# Editing an antibody against a Streptomyces Mrr domain protein

The starting design was an antibody Fv whose heavy chain (HC) laid its CDR-H3 loop against target helices, while its light chain (LC) set CDR-L3 beside acidic loops. The target was a Streptomyces restriction endonuclease type IV Mrr domain-containing protein, possibly a single domain of it. All structures and binding outcomes here were computed, and none was measured.

Target sequence: MVDRVSEDALRQIRELADLAAATLKSHGFSLAADEFGGFIVEIDAGDDEAGGVYIKWKSPTAVSSKVTELIRSQELKSPFLAQAAQYSSSMQKALANSLKLSGFLVDLEDDMRPFGVRVISQE

Starting design: VH: QVQLVQSGAEVKKPGASVKVSCKAFGYDNIPSSTHWVRQAPGQGLEWVGWINFDSGKTRYAQKFQGRVTMTRDTSISTAYMELSRLRSDDTAVYYCARELPGIPDYEQYYWGQGTMVTVSS VL: DIQMTQSPSSVSASVGDRVTIACQASQSIGDFLNWYQQRPGKAPQLLIYKASTLQSGVPSRFSGSGSGTDFTLTINSLQPEDFATYYCQQNHLYPLTFGGGTKLEIK

Numbering is sequential along each chain. Antibody residues carry HC or LC, and unprefixed residues belong to the target.

HC P101, HC I103 and HC Y106 covered a helical patch around V67 and I71, and HC D105 formed a salt bridge with K56. HC K57 and HC R59 paired with D111, while LC H92 hydrogen-bonded to D48. Each round edited the parent, meaning the best design so far.

## 1. HC Y110S and LC H92M

HC Y110S replaced a CDR-H3 tyrosine that grazed I71, and LC H92M replaced the histidine that bonded to D48 and touched A50. Carrying both, the antibody was probably a far weaker binder than the parent.

The variant could not be placed reliably on the target, so its contacts were unknown. Losing the D48 hydrogen bond may have hurt, as may losing the tyrosine ring.

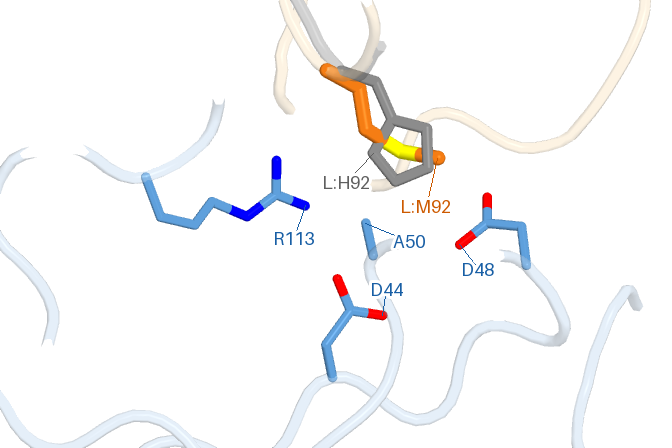
LC H92M, overlaid on the parent's pose, with the old side chain gray, the new one orange, and target D44, D48, A50 and R113 blue. In every panel, a dashed line is a polar contact in that particular model; the description keeps to bonds found in a majority of the models.

## 2. HC G102I

HC G102I added a side chain where CDR-H3 had only brushed F115. Built from the parent, this variant was predicted to be much the stronger binder, and it became the new parent.

The isoleucine lay against V67 and I71, and its backbone hydrogen-bonded to S88. It probably buried hydrophobic helix surface that glycine had left uncovered.

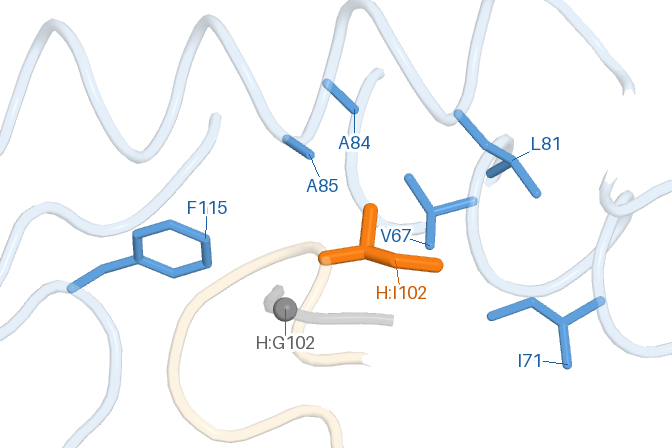
HC G102I among target V67, I71, L81 and F115.

## 3. HC Y27M and LC L93N

HC Y27M changed a CDR-H1 ring resting on L76, and LC L93N changed a CDR-L3 leucine lying along D48, E49 and A50. Under these edits, the interface was expected to weaken.

Asparagine hydrogen-bonded to D48 and E49, but methionine scarcely reached L76, and D111 lost its bonds to HC R59 and LC Y94. The new hydrogen bonds, which must compete with water, apparently did not repay those losses.

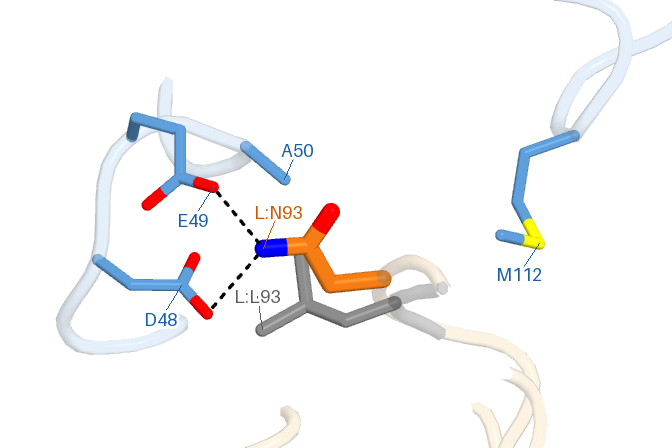
LC L93N beside target D48, E49, A50 and M112.

## 4. HC I103H

HC I103H replaced a CDR-H3 isoleucine nestled among S64, V67 and A84. As a variant of the parent, it was predicted to bind far more weakly.

Histidine kept only S64, and neighbouring HC I102 lost its hold on V67 and S88. A polar ring probably fitted this largely nonpolar site badly enough to displace the loop.

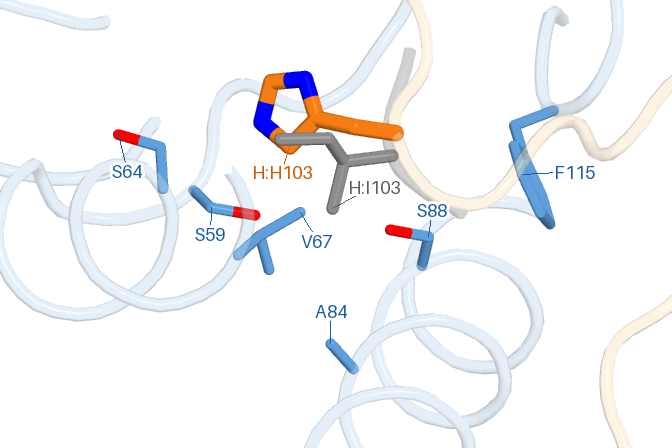
HC I103H among target S64, V67, A84 and S88.

## 5. HC R59G and LC L93F

HC R59G removed a CDR-H2 arginine paired with D111, and LC L93F enlarged the leucine along D48, E49 and A50. Placed in the parent, they shifted predicted binding unfavorably.

Glycine made no lasting contact, and phenylalanine only skimmed D48 and M112. Either the missing salt bridge or an ill-fitting ring could have been responsible.

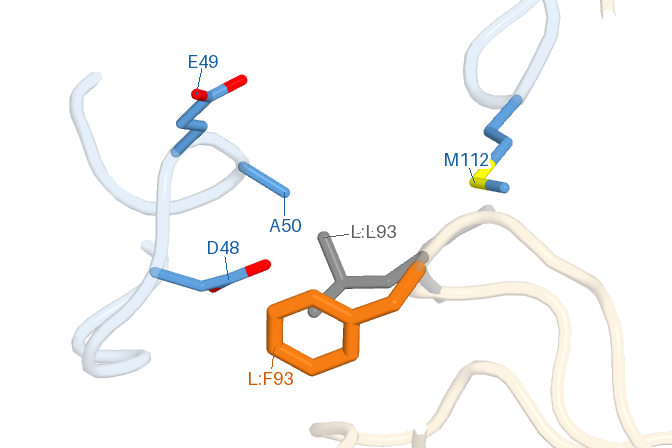
LC L93F beside target D48, E49, A50 and M112.

## 6. HC G26L

HC G26L replaced a CDR-H1 glycine at the fringe of L76 and K77. Carrying it, the antibody was probably a weaker binder than the parent.

Leucine reached L76, but HC Y27 came away from L76 and HC D28 from K77. Glycine may have allowed a loop shape that positioned those neighbours.

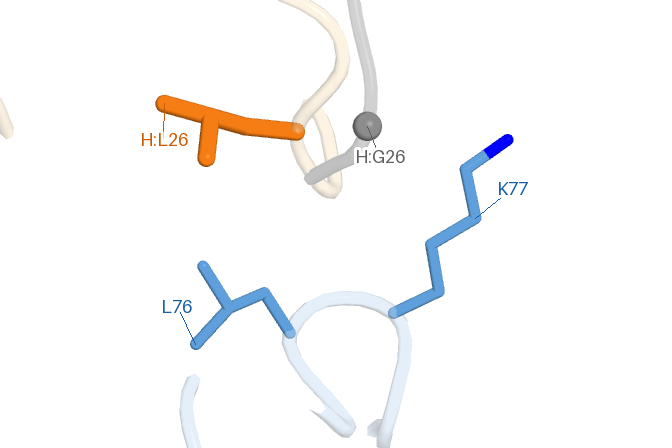
HC G26L beside target L76 and K77.

## 7. HC Y106I and LC H92R

HC Y106I shortened a CDR-H3 residue covering V67, T68 and I71, and LC H92R replaced the histidine bonded to D48. The resulting variant was modelled as the stronger binder and became the parent.

Arginine formed salt bridges with D44 and D48 and touched A50, although it sat near the positive R113. Isoleucine barely met the helix. Charge pairing was the likelier source of the gain, but neither edit was tried alone.

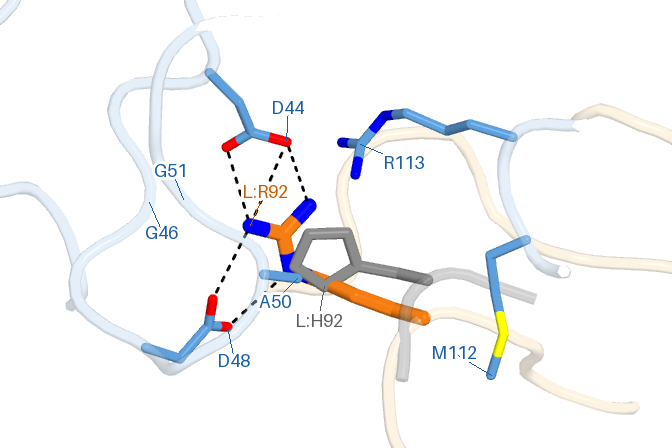
LC H92R among target D44, D48, A50 and R113.

## 8. HC I102L

HC I102L moved the branch point of a side chain touching V67. Under this edit, the interface was expected to become neither stronger nor weaker, so the parent stayed.

Leucine met V67 and I71, suggesting that the patch accepted either aliphatic shape.

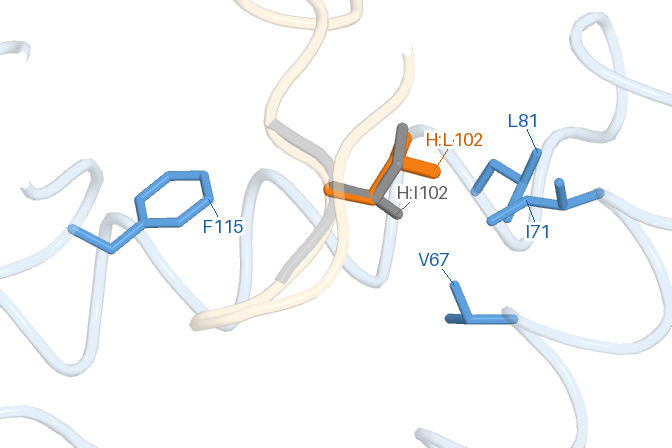
HC I102L among target V67, I71, L81 and F115.

## 9. HC D28T

HC D28T replaced a CDR-H1 aspartate leaning on K77. The variant was predicted to bind about as well as the parent and was not kept.

Threonine only grazed L76, K77 and A82, so the aspartate's contact had probably contributed little.

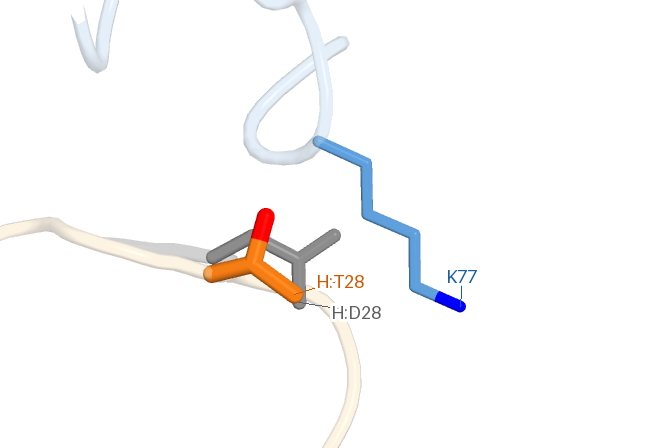
HC D28T beside target K77.

## 10. LC S56H

LC S56H enlarged a CDR-L2 serine that by now lightly touched I71 and R72. Placed in the parent, it left computed binding about where it was and was set aside.

Histidine settled against I71, perhaps too peripherally to matter.

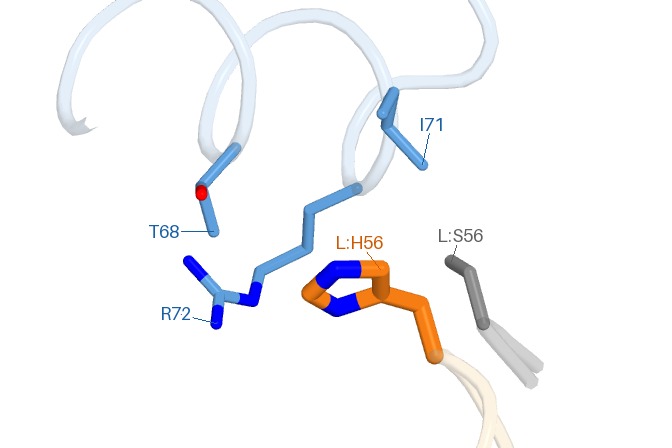
LC S56H beside target T68, I71 and R72.

## 11. HC P101Y and HC I102F

HC P101Y replaced a CDR-H3 proline resting on P114 and F115, and HC I102F replaced the isoleucine on V67. Carrying both rings, the antibody was predicted to be a stronger binder, and it took over as parent.

Tyrosine kept the proline's partners. Phenylalanine spanned V67, I71, L76 and L81, with a backbone hydrogen bond to the backbone of A85. Fuller hydrophobic coverage plausibly helped, though the two contributions could not be separated.

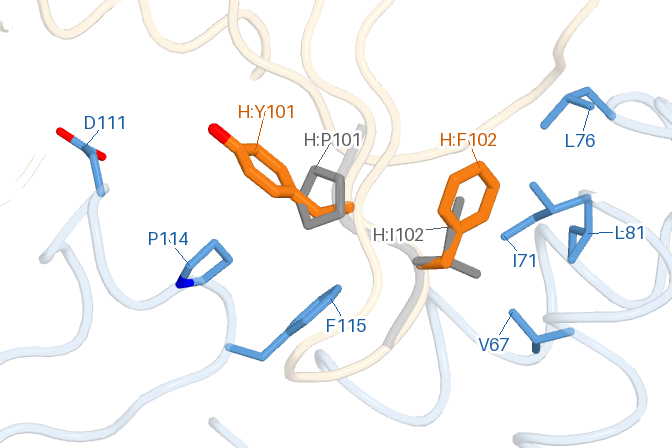
HC P101Y and HC I102F among target V67, I71, L76, L81, P114 and F115.

## 12. HC Y27P and HC Y101I

HC Y27P removed the ring on L76, and HC Y101I removed the ring on P114 and F115. Under this pair, the modelled interface became weaker.

Both positions kept their partners, although HC V2 left L76, so the contacts explained little. Smaller side chains or proline's constrained backbone may have mattered.

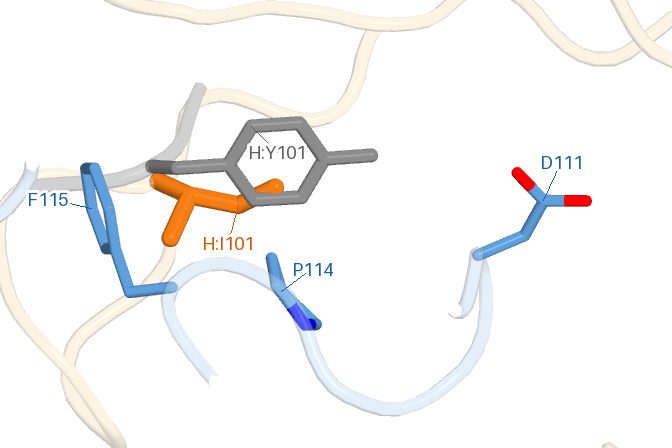
HC Y101I beside target D111, P114 and F115.

## 13. HC P104V and HC Q108Y

In CDR-H3, HC P104V changed a proline touching F115, and HC Q108Y changed a glutamine touching I71. The variant was computed to bind neither more strongly nor more weakly, and the parent stood.

Valine added K56 and W57, while tyrosine added L76 and a hydrogen bond to Q74. Why this wider footprint brought no gain was unclear.

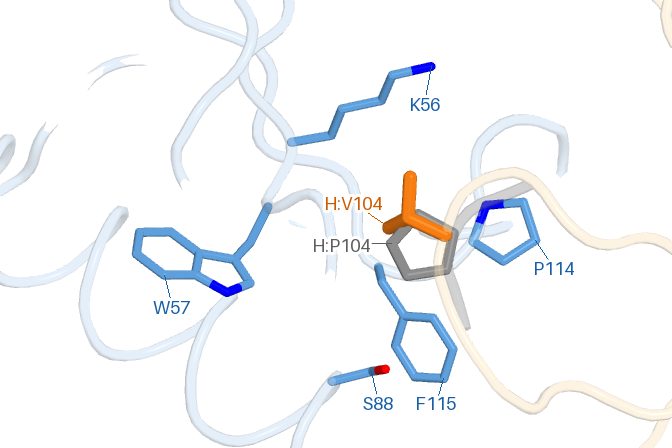
HC P104V among target K56, W57, S88 and F115.

## 14. HC D28T

HC D28T was applied to the newer parent, where the aspartate still leaned on K77. This variant was predicted to be an equally effective binder and was not adopted.

Threonine again just brushed L76, K77 and A82, further suggesting that the charge was dispensable.

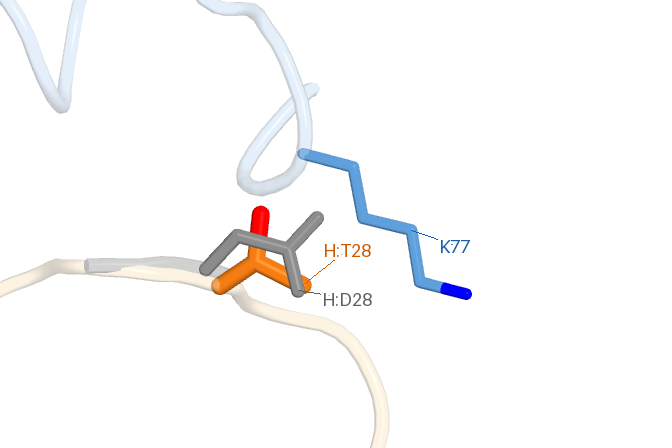
HC D28T next to target K77.

## 15. HC Y110L and LC R92V

HC Y110L replaced a tyrosine grazing L76, and LC R92V replaced the arginine bridging D44 and D48. Placed in the parent, they sharply worsened predicted binding.

Leucine found no stable partner, and valine only skirted A50, M112 and R113. The lost salt bridges were a likely cause but, as in round 1, HC Y110 was removed too and may have supported the loop.

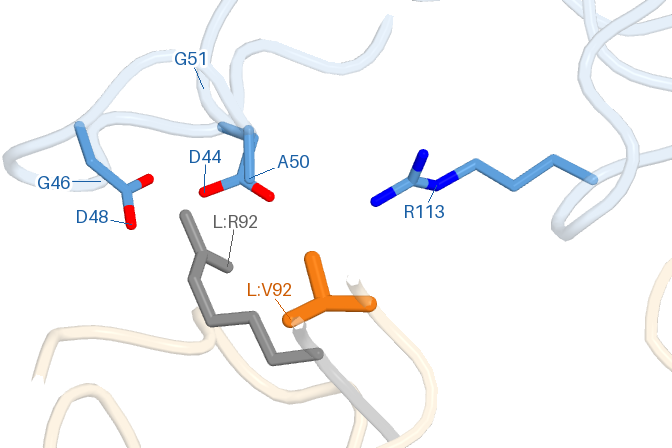
LC R92V among target D44, D48, A50 and R113.

## What the predictions favor

The best design came from round 11 and was predicted to bind far better than the start. Its confidently modelled complex carried HC P101Y, HC G102F, HC Y106I and LC H92R.

Final design: VH: QVQLVQSGAEVKKPGASVKVSCKAFGYDNIPSSTHWVRQAPGQGLEWVGWINFDSGKTRYAQKFQGRVTMTRDTSISTAYMELSRLRSDDTAVYYCARELYFIPDIEQYYWGQGTMVTVSS VL: DIQMTQSPSSVSASVGDRVTIACQASQSIGDFLNWYQQRPGKAPQLLIYKASTLQSGVPSRFSGSGSGTDFTLTINSLQPEDFATYYCQQNRLYPLTFGGGTKLEIK

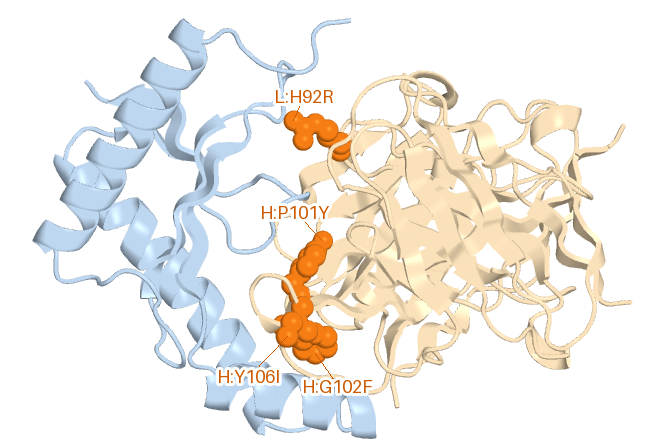
The final complex, with the target pale blue, the antibody pale orange and side chains that differ from the start as orange spheres.

The predictions favor a hydrophobic CDR-H3 tip against the helical patch at V67 and I71. The clearest evidence supports a large nonpolar residue at HC 102 and isoleucine over histidine at HC 103. Phenylalanine at HC 102 did best, together with tyrosine at HC 101 over P114 and F115. Near D44 and D48, the predictions favor arginine at LC 92, introduced alongside HC Y106I. The salt bridge from HC D105 to K56 persisted but was never tested.

They argue against leucine at HC 26 and, from paired edits only, against nonpolar residues at LC 92 or replacing HC Y27, HC R59, HC Y110 or LC L93. HC 28, HC 104, HC 108 and LC 56 tolerated the edits tried, but added contacts alone did not ensure stronger predicted binding.